Biochemist: This site on the Synchytrium transcription factor Pcc1 combines a strand edge, whose backbone offers hydrogen bonds, with helices that mix greasy and charged side chains. How does a 67-residue minibinder satisfy both?

The target sequence is: MTSNASLPYKAELHIPFPTSRQAHIARTVLQVDKDPRPSESNKELAVLDGNVLHVIYRANSLKLARAAVNGFMDHVILVIQTLESFDDEAAI

The starting binder is: MSLKETKEELKNQLITLIVKGKVSEMKPIFDKDINEVVSFEYYKYEDGERVVMSEDEFDEYKEKINN

Predicted complex (target, then binder):
Amino acid sequence: MTSNASLPYKAELHIPFPTSRQAHIARTVLQVDKDPRPSESNKELAVLDGNVLHVIYRANSLKLARAAVNGFMDHVILVIQTLESFDDEAAI
Amino acid sequence: MSLKETKEELKNQLITLIVKGKVSEMKPIFDKDINEVVSFEYYKYEDGERVVMSEDEFDEYKEKINN
């Protein structure tokens, strides 16, 4: 990885969604939340196997990696709750 | 699979944490009342065995292996 030496901490997550559409919506929404300090941390998001959101966070310190994961977990929970509300209301 | 199951898988996920080529795992600990992450548990691998560490123990461990 081209930035591996300057960002040596890597956190990797896999989040399976019921459908590919939901995984892509989640990816799109979560990509909008850019890292405020991209030289100190960054994230990469992709949808794998049609419905698994793959998340890689890289950071230059453990504290920053931990904080990034914590913030991301809060954000993805909000995305899941939003997707749940669409299912409950039925498509209009 | 449902979004409820997605949320449960997220809450139980072991997050792969790689530090200078050394693999560890971290698990978020959720408070069920506020549904937020309140701490992390950490795991290291010694001779193929998973060893559980608190956040403080992990911070000490990682500081040792960073040098």
């Amino acid at each position: 990885m081209t930035s591996n030496a300057s960002l040596p901490y890597k956190a990797e997550l896999h989040i399976p969604f019921p459908t590919s559409r939901q995984a892509h919506i989640a990816r799109t929404v979560l990509q909008v939340d850019k890292d405020p300090r991209p030289s100190e941390s960054n994230k990469e998001l992709a949808v794998l196997d049609g419905n698994v959101l793959h998340v890689i966070y890289r950071a230059n310190s453990l504290k920053l990696a931990r904080a990034a994961v914590n913030g991301f977990m809060d954000h993805v929970i909000l995305v899941i709750q939003t997707l749940e509300s669409f299912d409950d209301e039925a498509a209009i | 699979m449902s979004l409820k199951e997605t949320k449960e898988e997220l809450k139980n996920q072991l997050i792969t944490l790689i530090v200078k080529g050394k693999v560890s795992e971290m698990k978020p600990i959720f408070d069920k009342d506020i549904n937020e992450v309140v701490s992390f548990e950490y795991y290291k691998y010694e001779d193929g065995e998973r060893v559980v560490m608190s956040e403080d123990e992990f911070d000490e461990y990682k500081e040792k292996i960073n040098n």

Structural biologist: All structures and binding effects here are computed predictions, with no experimental measurements behind them. The binder's first strand pairs with the target's backbone at Lys10 and Glu12. Its first helix lies against target Pro16, Phe17 and Ile80, its sheet covers target Met73, and its second helix reaches target Leu62 and Arg66. Each design is compared with the best so far, the incumbent.

Biochemist: Do Asn35Asp, Glu36Lys, Glu49Val and Asn66Arg together weaken or strengthen binding?

Structural biologist: They strengthen predicted binding, and this design becomes the incumbent. Binder Asn35 only grazes target Ile77 and Gln81, whereas Asp35 rests on the first and hydrogen-bonds to the second. Binder Lys36 gains a salt bridge to target Asp74, plausibly a better match than two acids. Binder position 49 stays out of contact, and 66 loses its hydrogen bond to target Tyr9. No single substitution can take the credit.

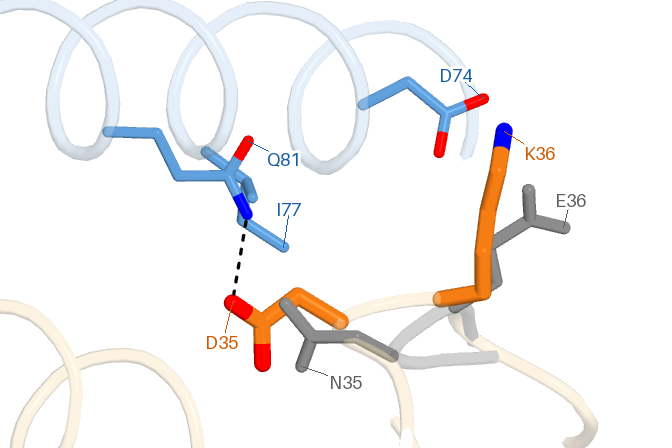
Asn35Asp and Glu36Lys near target Asp74, Ile77 and Gln81, with old side chains gray, new ones orange and target residues blue. Dashes in these pictures mark polar contacts in a single prediction; the description keeps to bonds found in a majority of the models.

Biochemist: Are Thr16Pro and Ile18Thr likely to make the binder stickier?

Structural biologist: No, predicted binding is about unchanged, so the incumbent stays. Both positions keep their backbone hydrogen bonds to the target strand, which may explain the tolerance. The proline adds packing against target Glu12, while the threonine gives up packing against target Lys10.

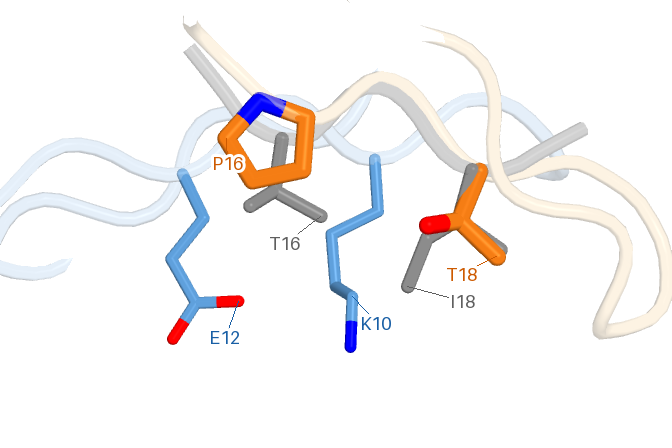
Thr16Pro and Ile18Thr beside target Lys10 and Glu12.

Biochemist: Predict the direction in which Val19Ala shifts affinity.

Structural biologist: Sharply downward, the prediction says, and it is rejected. Binder Val19 sits against target Tyr9, and with alanine no reliable bound arrangement emerges. Valine's two extra methyl groups may be what secures this end of the paired strand.

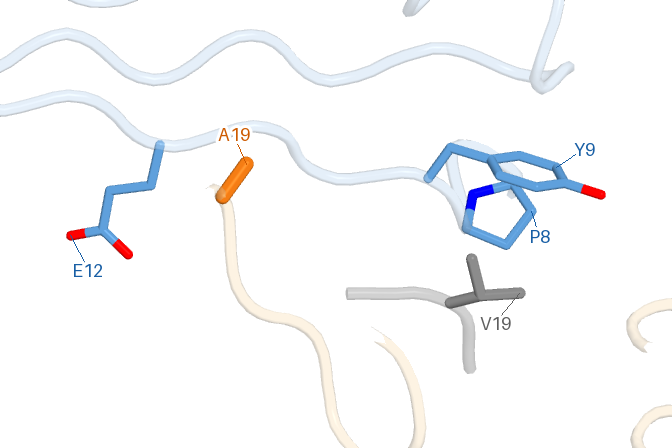
Val19Ala laid onto the earlier design's pose, with target Pro8, Tyr9 and Glu12.

Biochemist: Does Asp35Leu weaken or strengthen binding?

Structural biologist: Neither; modelled binding is steady, and Asp35 stays. Leucine still touches target Ile77 but cannot hydrogen-bond to target Gln81, suggesting that this bond is dispensable.

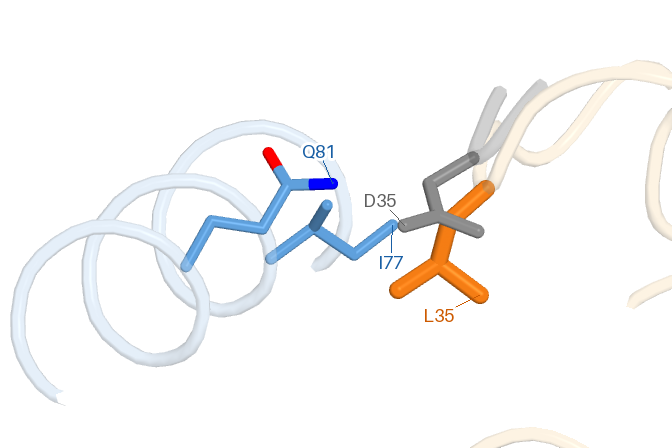
Asp35Leu beside target Ile77 and Gln81.

Biochemist: Are Lys4Leu, Ile18Met, Pro28Ser and Asp59Asn likely to make it stickier?

Structural biologist: No, it is predicted to be far less sticky, and none is kept. In the incumbent, Lys4 brushes target Glu84, Ile18 pairs with target Lys10, Pro28 lies on target Met73, and Asp59 forms a salt bridge with target Arg66. The variant cannot be placed with confidence. Losing a nonpolar ring and a negative charge could both hurt, but the causes cannot be separated.

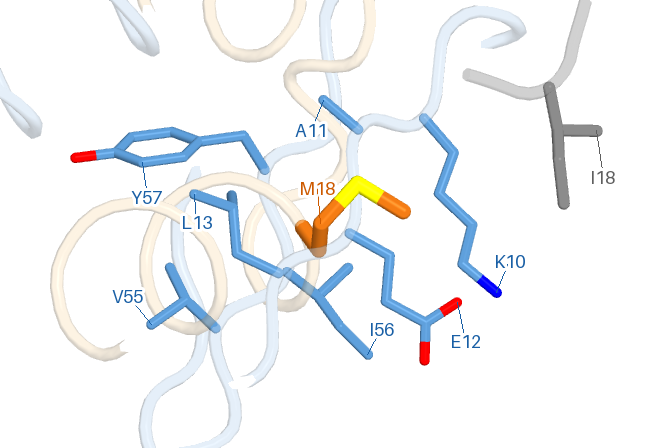
Ile18Met laid onto the earlier design's pose, with target residues including Lys10, Glu12 and Tyr57.

Biochemist: Which way do Glu9Ala, Ile18Thr, Asp35Asn and Glu60Asp shift affinity?

Structural biologist: Neither way; expected affinity is similar, and the incumbent stands. Binder Ala9 still meets target Pro16, Thr18 holds target Lys10, and Asn35 keeps the bond to target Gln81 while leaving Ile77. Binder position 60 makes no lasting contact. The salt bridge from binder Lys36 disappears, apparently at little net cost.

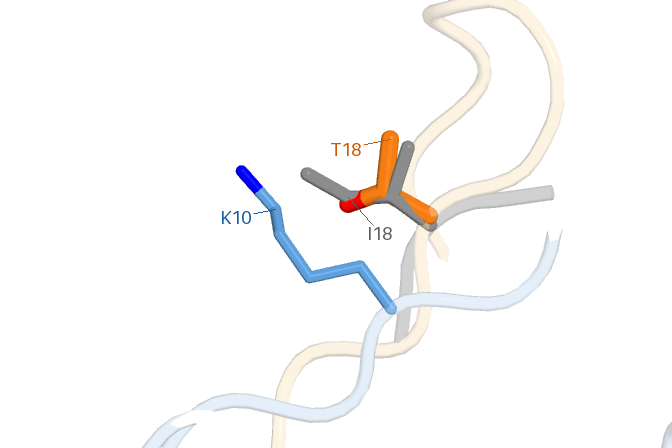
Ile18Thr beside target Lys10.

Biochemist: Does Lys62Ile weaken or strengthen binding?

Structural biologist: It strengthens computed binding and is carried forward. Binder Lys62 has no stable partner in the incumbent, but isoleucine nestles against target Tyr9 and Leu62. An uncharged side chain probably suits that aromatic and aliphatic patch better than a charged one.

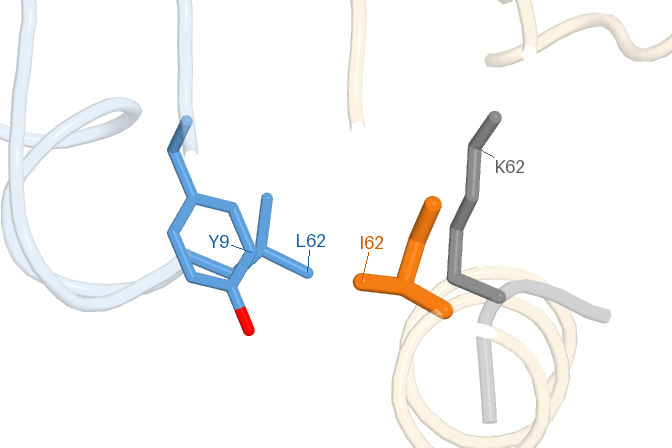
Lys62Ile beside target Tyr9 and Leu62.

Biochemist: Would Leu3Ile, Lys7Arg, Leu10Arg and Arg66Asp make the binder stickier?

Structural biologist: No, predicted binding is far weaker, so they are discarded. Binder Leu3 contacts target Pro18, Leu83 and their neighbours, Lys7 pairs with target Glu84, and Leu10 sits among target Ile15, Met73, Val76 and Ile77. The binder's own Arg66 now reaches target Pro8 and Tyr9. The variant gives no trustworthy complex. I suspect the charge placed in Leu10's greasy surroundings, though that substitution is not isolated.

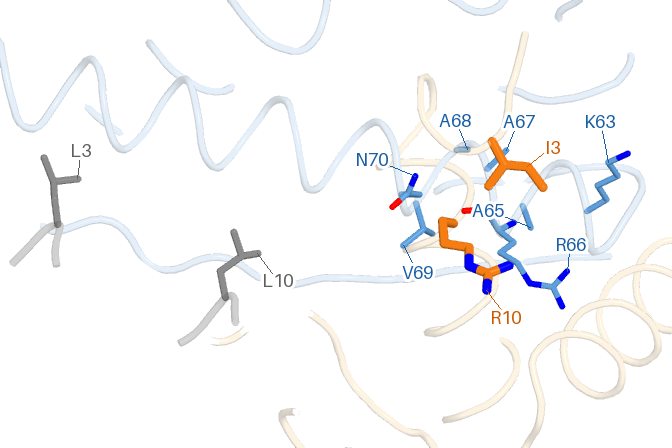
Leu3Ile and Leu10Arg laid onto the earlier design's pose, with target residues including Arg66, Val69 and Asn70.

Biochemist: Predict how Glu9Ala, Ile18Thr and Tyr45Ile shift affinity.

Structural biologist: Upward; predicted affinity rises, and all three enter the incumbent. Binder Ala9 settles on target Pro16, which the glutamate only skims here, and Thr18 adds packing to its backbone bond with target Lys10. Binder position 45 has no steady contact either way. The first two substitutions also appear in an earlier design that brings no gain, so these contacts do not fully explain the result.

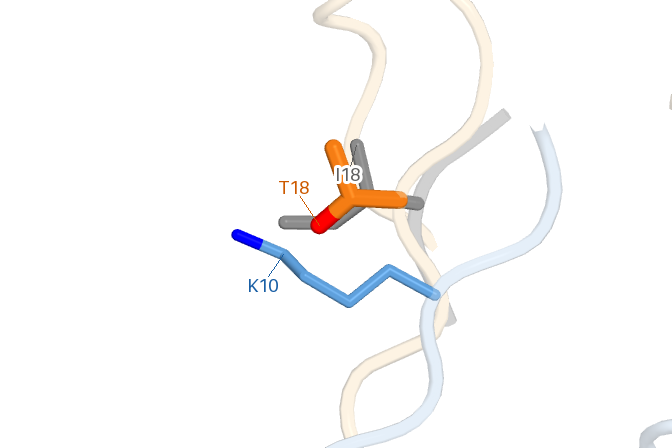
Ile18Thr with target Lys10.

Biochemist: Do Gln13Ala and Lys64Glu weaken or strengthen binding?

Structural biologist: Neither; it holds steady in the model, and they are not adopted. Alanine loses the glutamine's contact with target Leu13 and its hydrogen bond to the backbone of target His14, while binder position 64 remains off the interface. Perhaps that loop bond is worth little more than one to water.

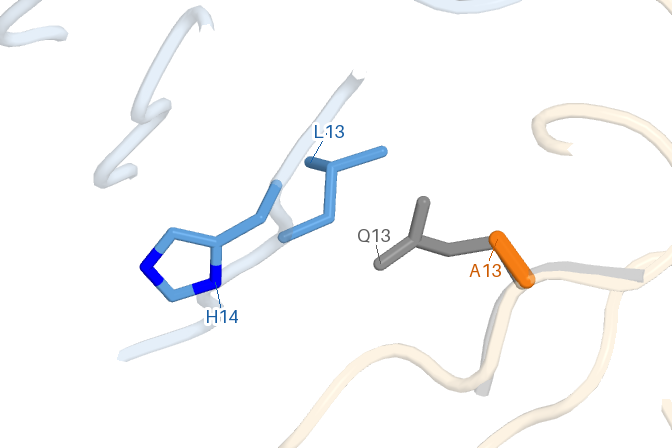
Gln13Ala beside target Leu13 and His14.

Biochemist: Are Asp35Asn and Arg66Phe likely to make it stickier?

Structural biologist: No, it is expected to be less sticky, so the incumbent remains. Binder Asn35 draws back from target Ile77, and Phe66 touches target Pro8 and Tyr9 just as the arginine does. Binder Asp59 also loses contact with target Leu62. This design alone cannot show which substitution is responsible.

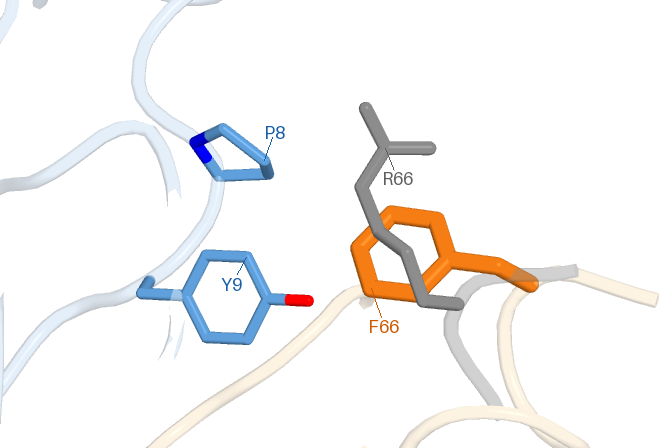
Binder Arg66Phe beside target Pro8 and Tyr9.

Biochemist: In which direction do Lys11Val and Lys22Val move affinity?

Structural biologist: Upward, as computed, and both are kept. Neither lysine has a steady target partner; binder Val11 only grazes target Met73 and Ile77, and Val22 stays clear. Binder Asp35 regains its bond to target Gln81, but binder Lys7 loses its salt bridge, and some packing on target Ile77 goes too. The contacts leave this gain unexplained.

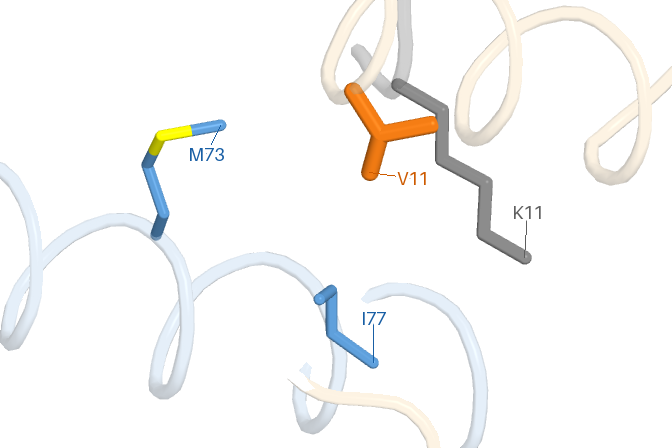
Lys11Val near target Met73 and Ile77.

Biochemist: Does Ile62Gln weaken or strengthen binding?

Structural biologist: Neither; predicted binding is about level, and Ile62 stays. Glutamine lets go of target Tyr9 but still lies against target Leu62. The advantage over lysine may therefore come from being neutral and reaching that leucine, without any need for a fully hydrophobic side chain.

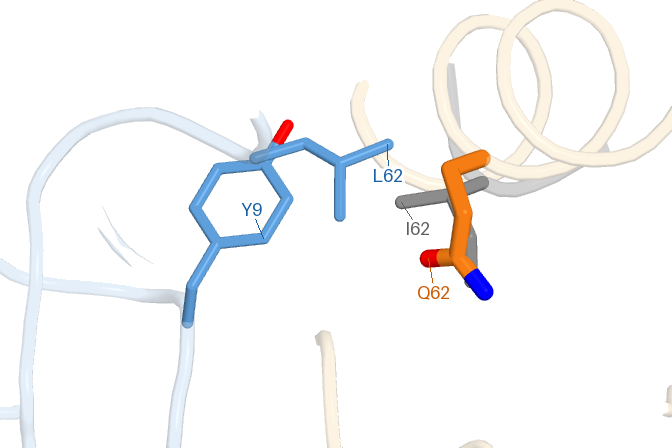
Ile62Gln beside target Tyr9 and Leu62.

Biochemist: Is Leu10Ile likely to make the binder stickier?

Structural biologist: No, it is modelled as less sticky, and leucine is retained. Isoleucine still meets target Ile15, Met73 and Val76 and adds Ile80, while binder Thr6 loses its packing against target Pro16. Branching next to the backbone may fit this helix less well, despite the added contact.

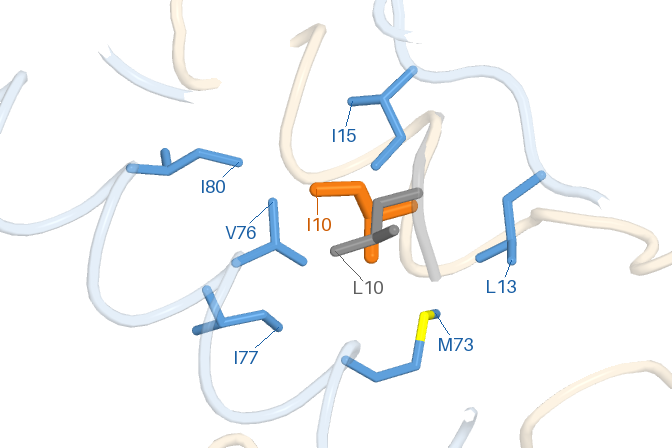
Leu10Ile among target Leu13, Ile15, Met73, Val76, Ile77 and Ile80.

Biochemist: Predict the direction for Glu55Asp.

Structural biologist: Downward; computed affinity drops, so Glu55 stays. The glutamate lies along target Arg66 and forms a salt bridge with it, whereas aspartate makes no stable contact. It has the same charge but is one methylene shorter, so reach is probably the problem.

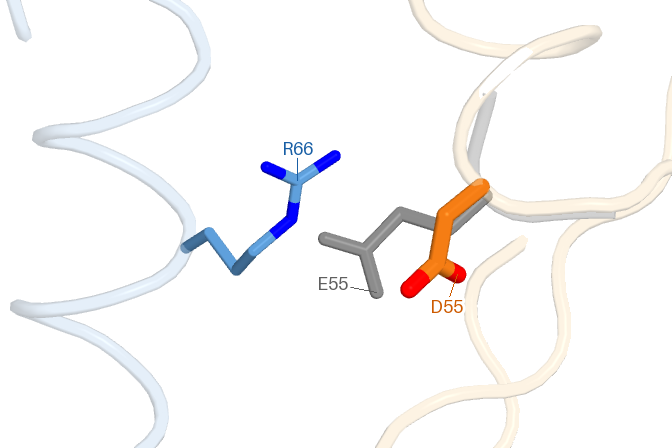
Glu55Asp near target Arg66.

Biochemist: Does Asp35Asn alone weaken or strengthen binding?

Structural biologist: Neither; the prediction is steady, and the incumbent holds. The hydrogen bond to target Gln81 fades, and binder Lys36 touches target Asp74 without a salt bridge. That tolerance points to Arg66Phe as the likelier liability in the earlier pair, although the surrounding sequence differs.

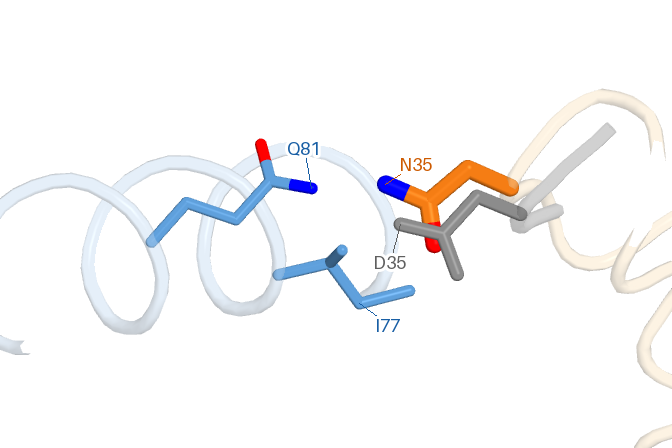
Asp35Asn beside target Ile77 and Gln81.

Biochemist: Is Phe58Met likely to make it stickier?

Structural biologist: No, it is predicted to be much less sticky and is rejected. Methionine still touches target Leu62, as phenylalanine does, but binder Asp59 and Ile62 both lose that leucine. The broad, rigid ring may position the second helix in a way that a flexible chain cannot.

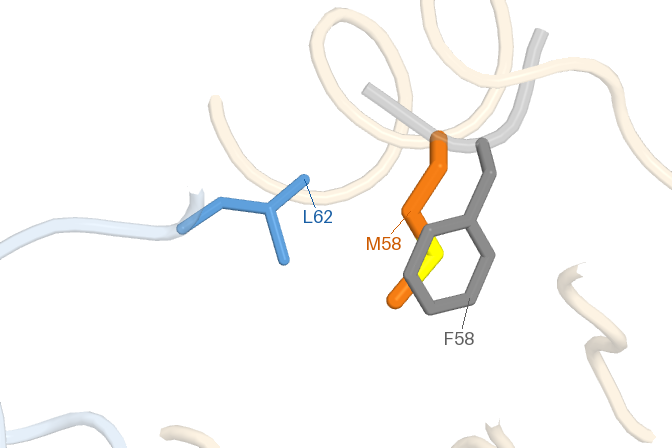
Phe58Met beside target Leu62.

Biochemist: Which design comes out best overall?

Structural biologist: The one carrying Glu9Ala, Lys11Val, Ile18Thr, Lys22Val, Asn35Asp, Glu36Lys, Tyr45Ile, Glu49Val, Lys62Ile and Asn66Arg. Its predicted binding is far better than the starting design's, and its interface is modelled with confidence.

Its sequence is: MSLKETKEALVNQLITLTVKGVVSEMKPIFDKDIDKVVSFEYYKIEDGVRVVMSEDEFDEYIEKIRN

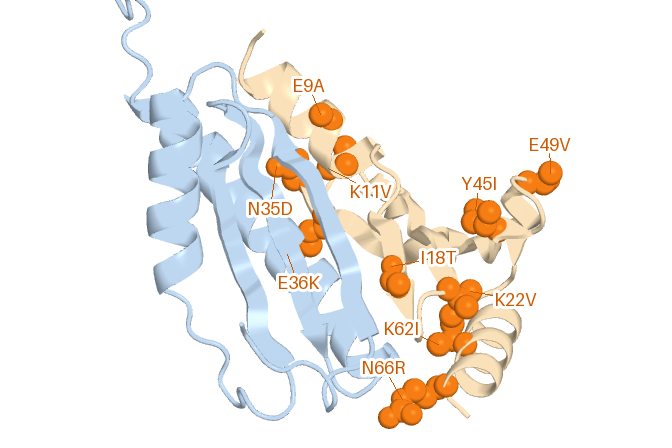
The whole final complex, with the target pale blue, the binder pale orange and side chains that differ from the start as orange spheres.

Biochemist: So what does this target want from a binder?

Structural biologist: The predictions favor a paired strand flanked by well-shaped nonpolar side chains: binder Val19 against target Tyr9, Phe58 against target Leu62, and Leu10 among target Ile15, Met73 and Val76. They also favor a neutral residue at binder position 62, and a glutamate at 55 long enough to reach target Arg66, which binder Asp59 also engages. Binder Leu3, Pro28 and Phe40 add packing whose individual worth is untested.

Binder position 35 accepts varied chemistry, and 16 and 18 tolerate substitutions that preserve backbone pairing. The predictions argue against trimming Val19, shortening Glu55, or swapping Leu10 for isoleucine or Phe58 for methionine. More tentatively, they disfavor a charge at binder position 10 and phenylalanine at binder position 66.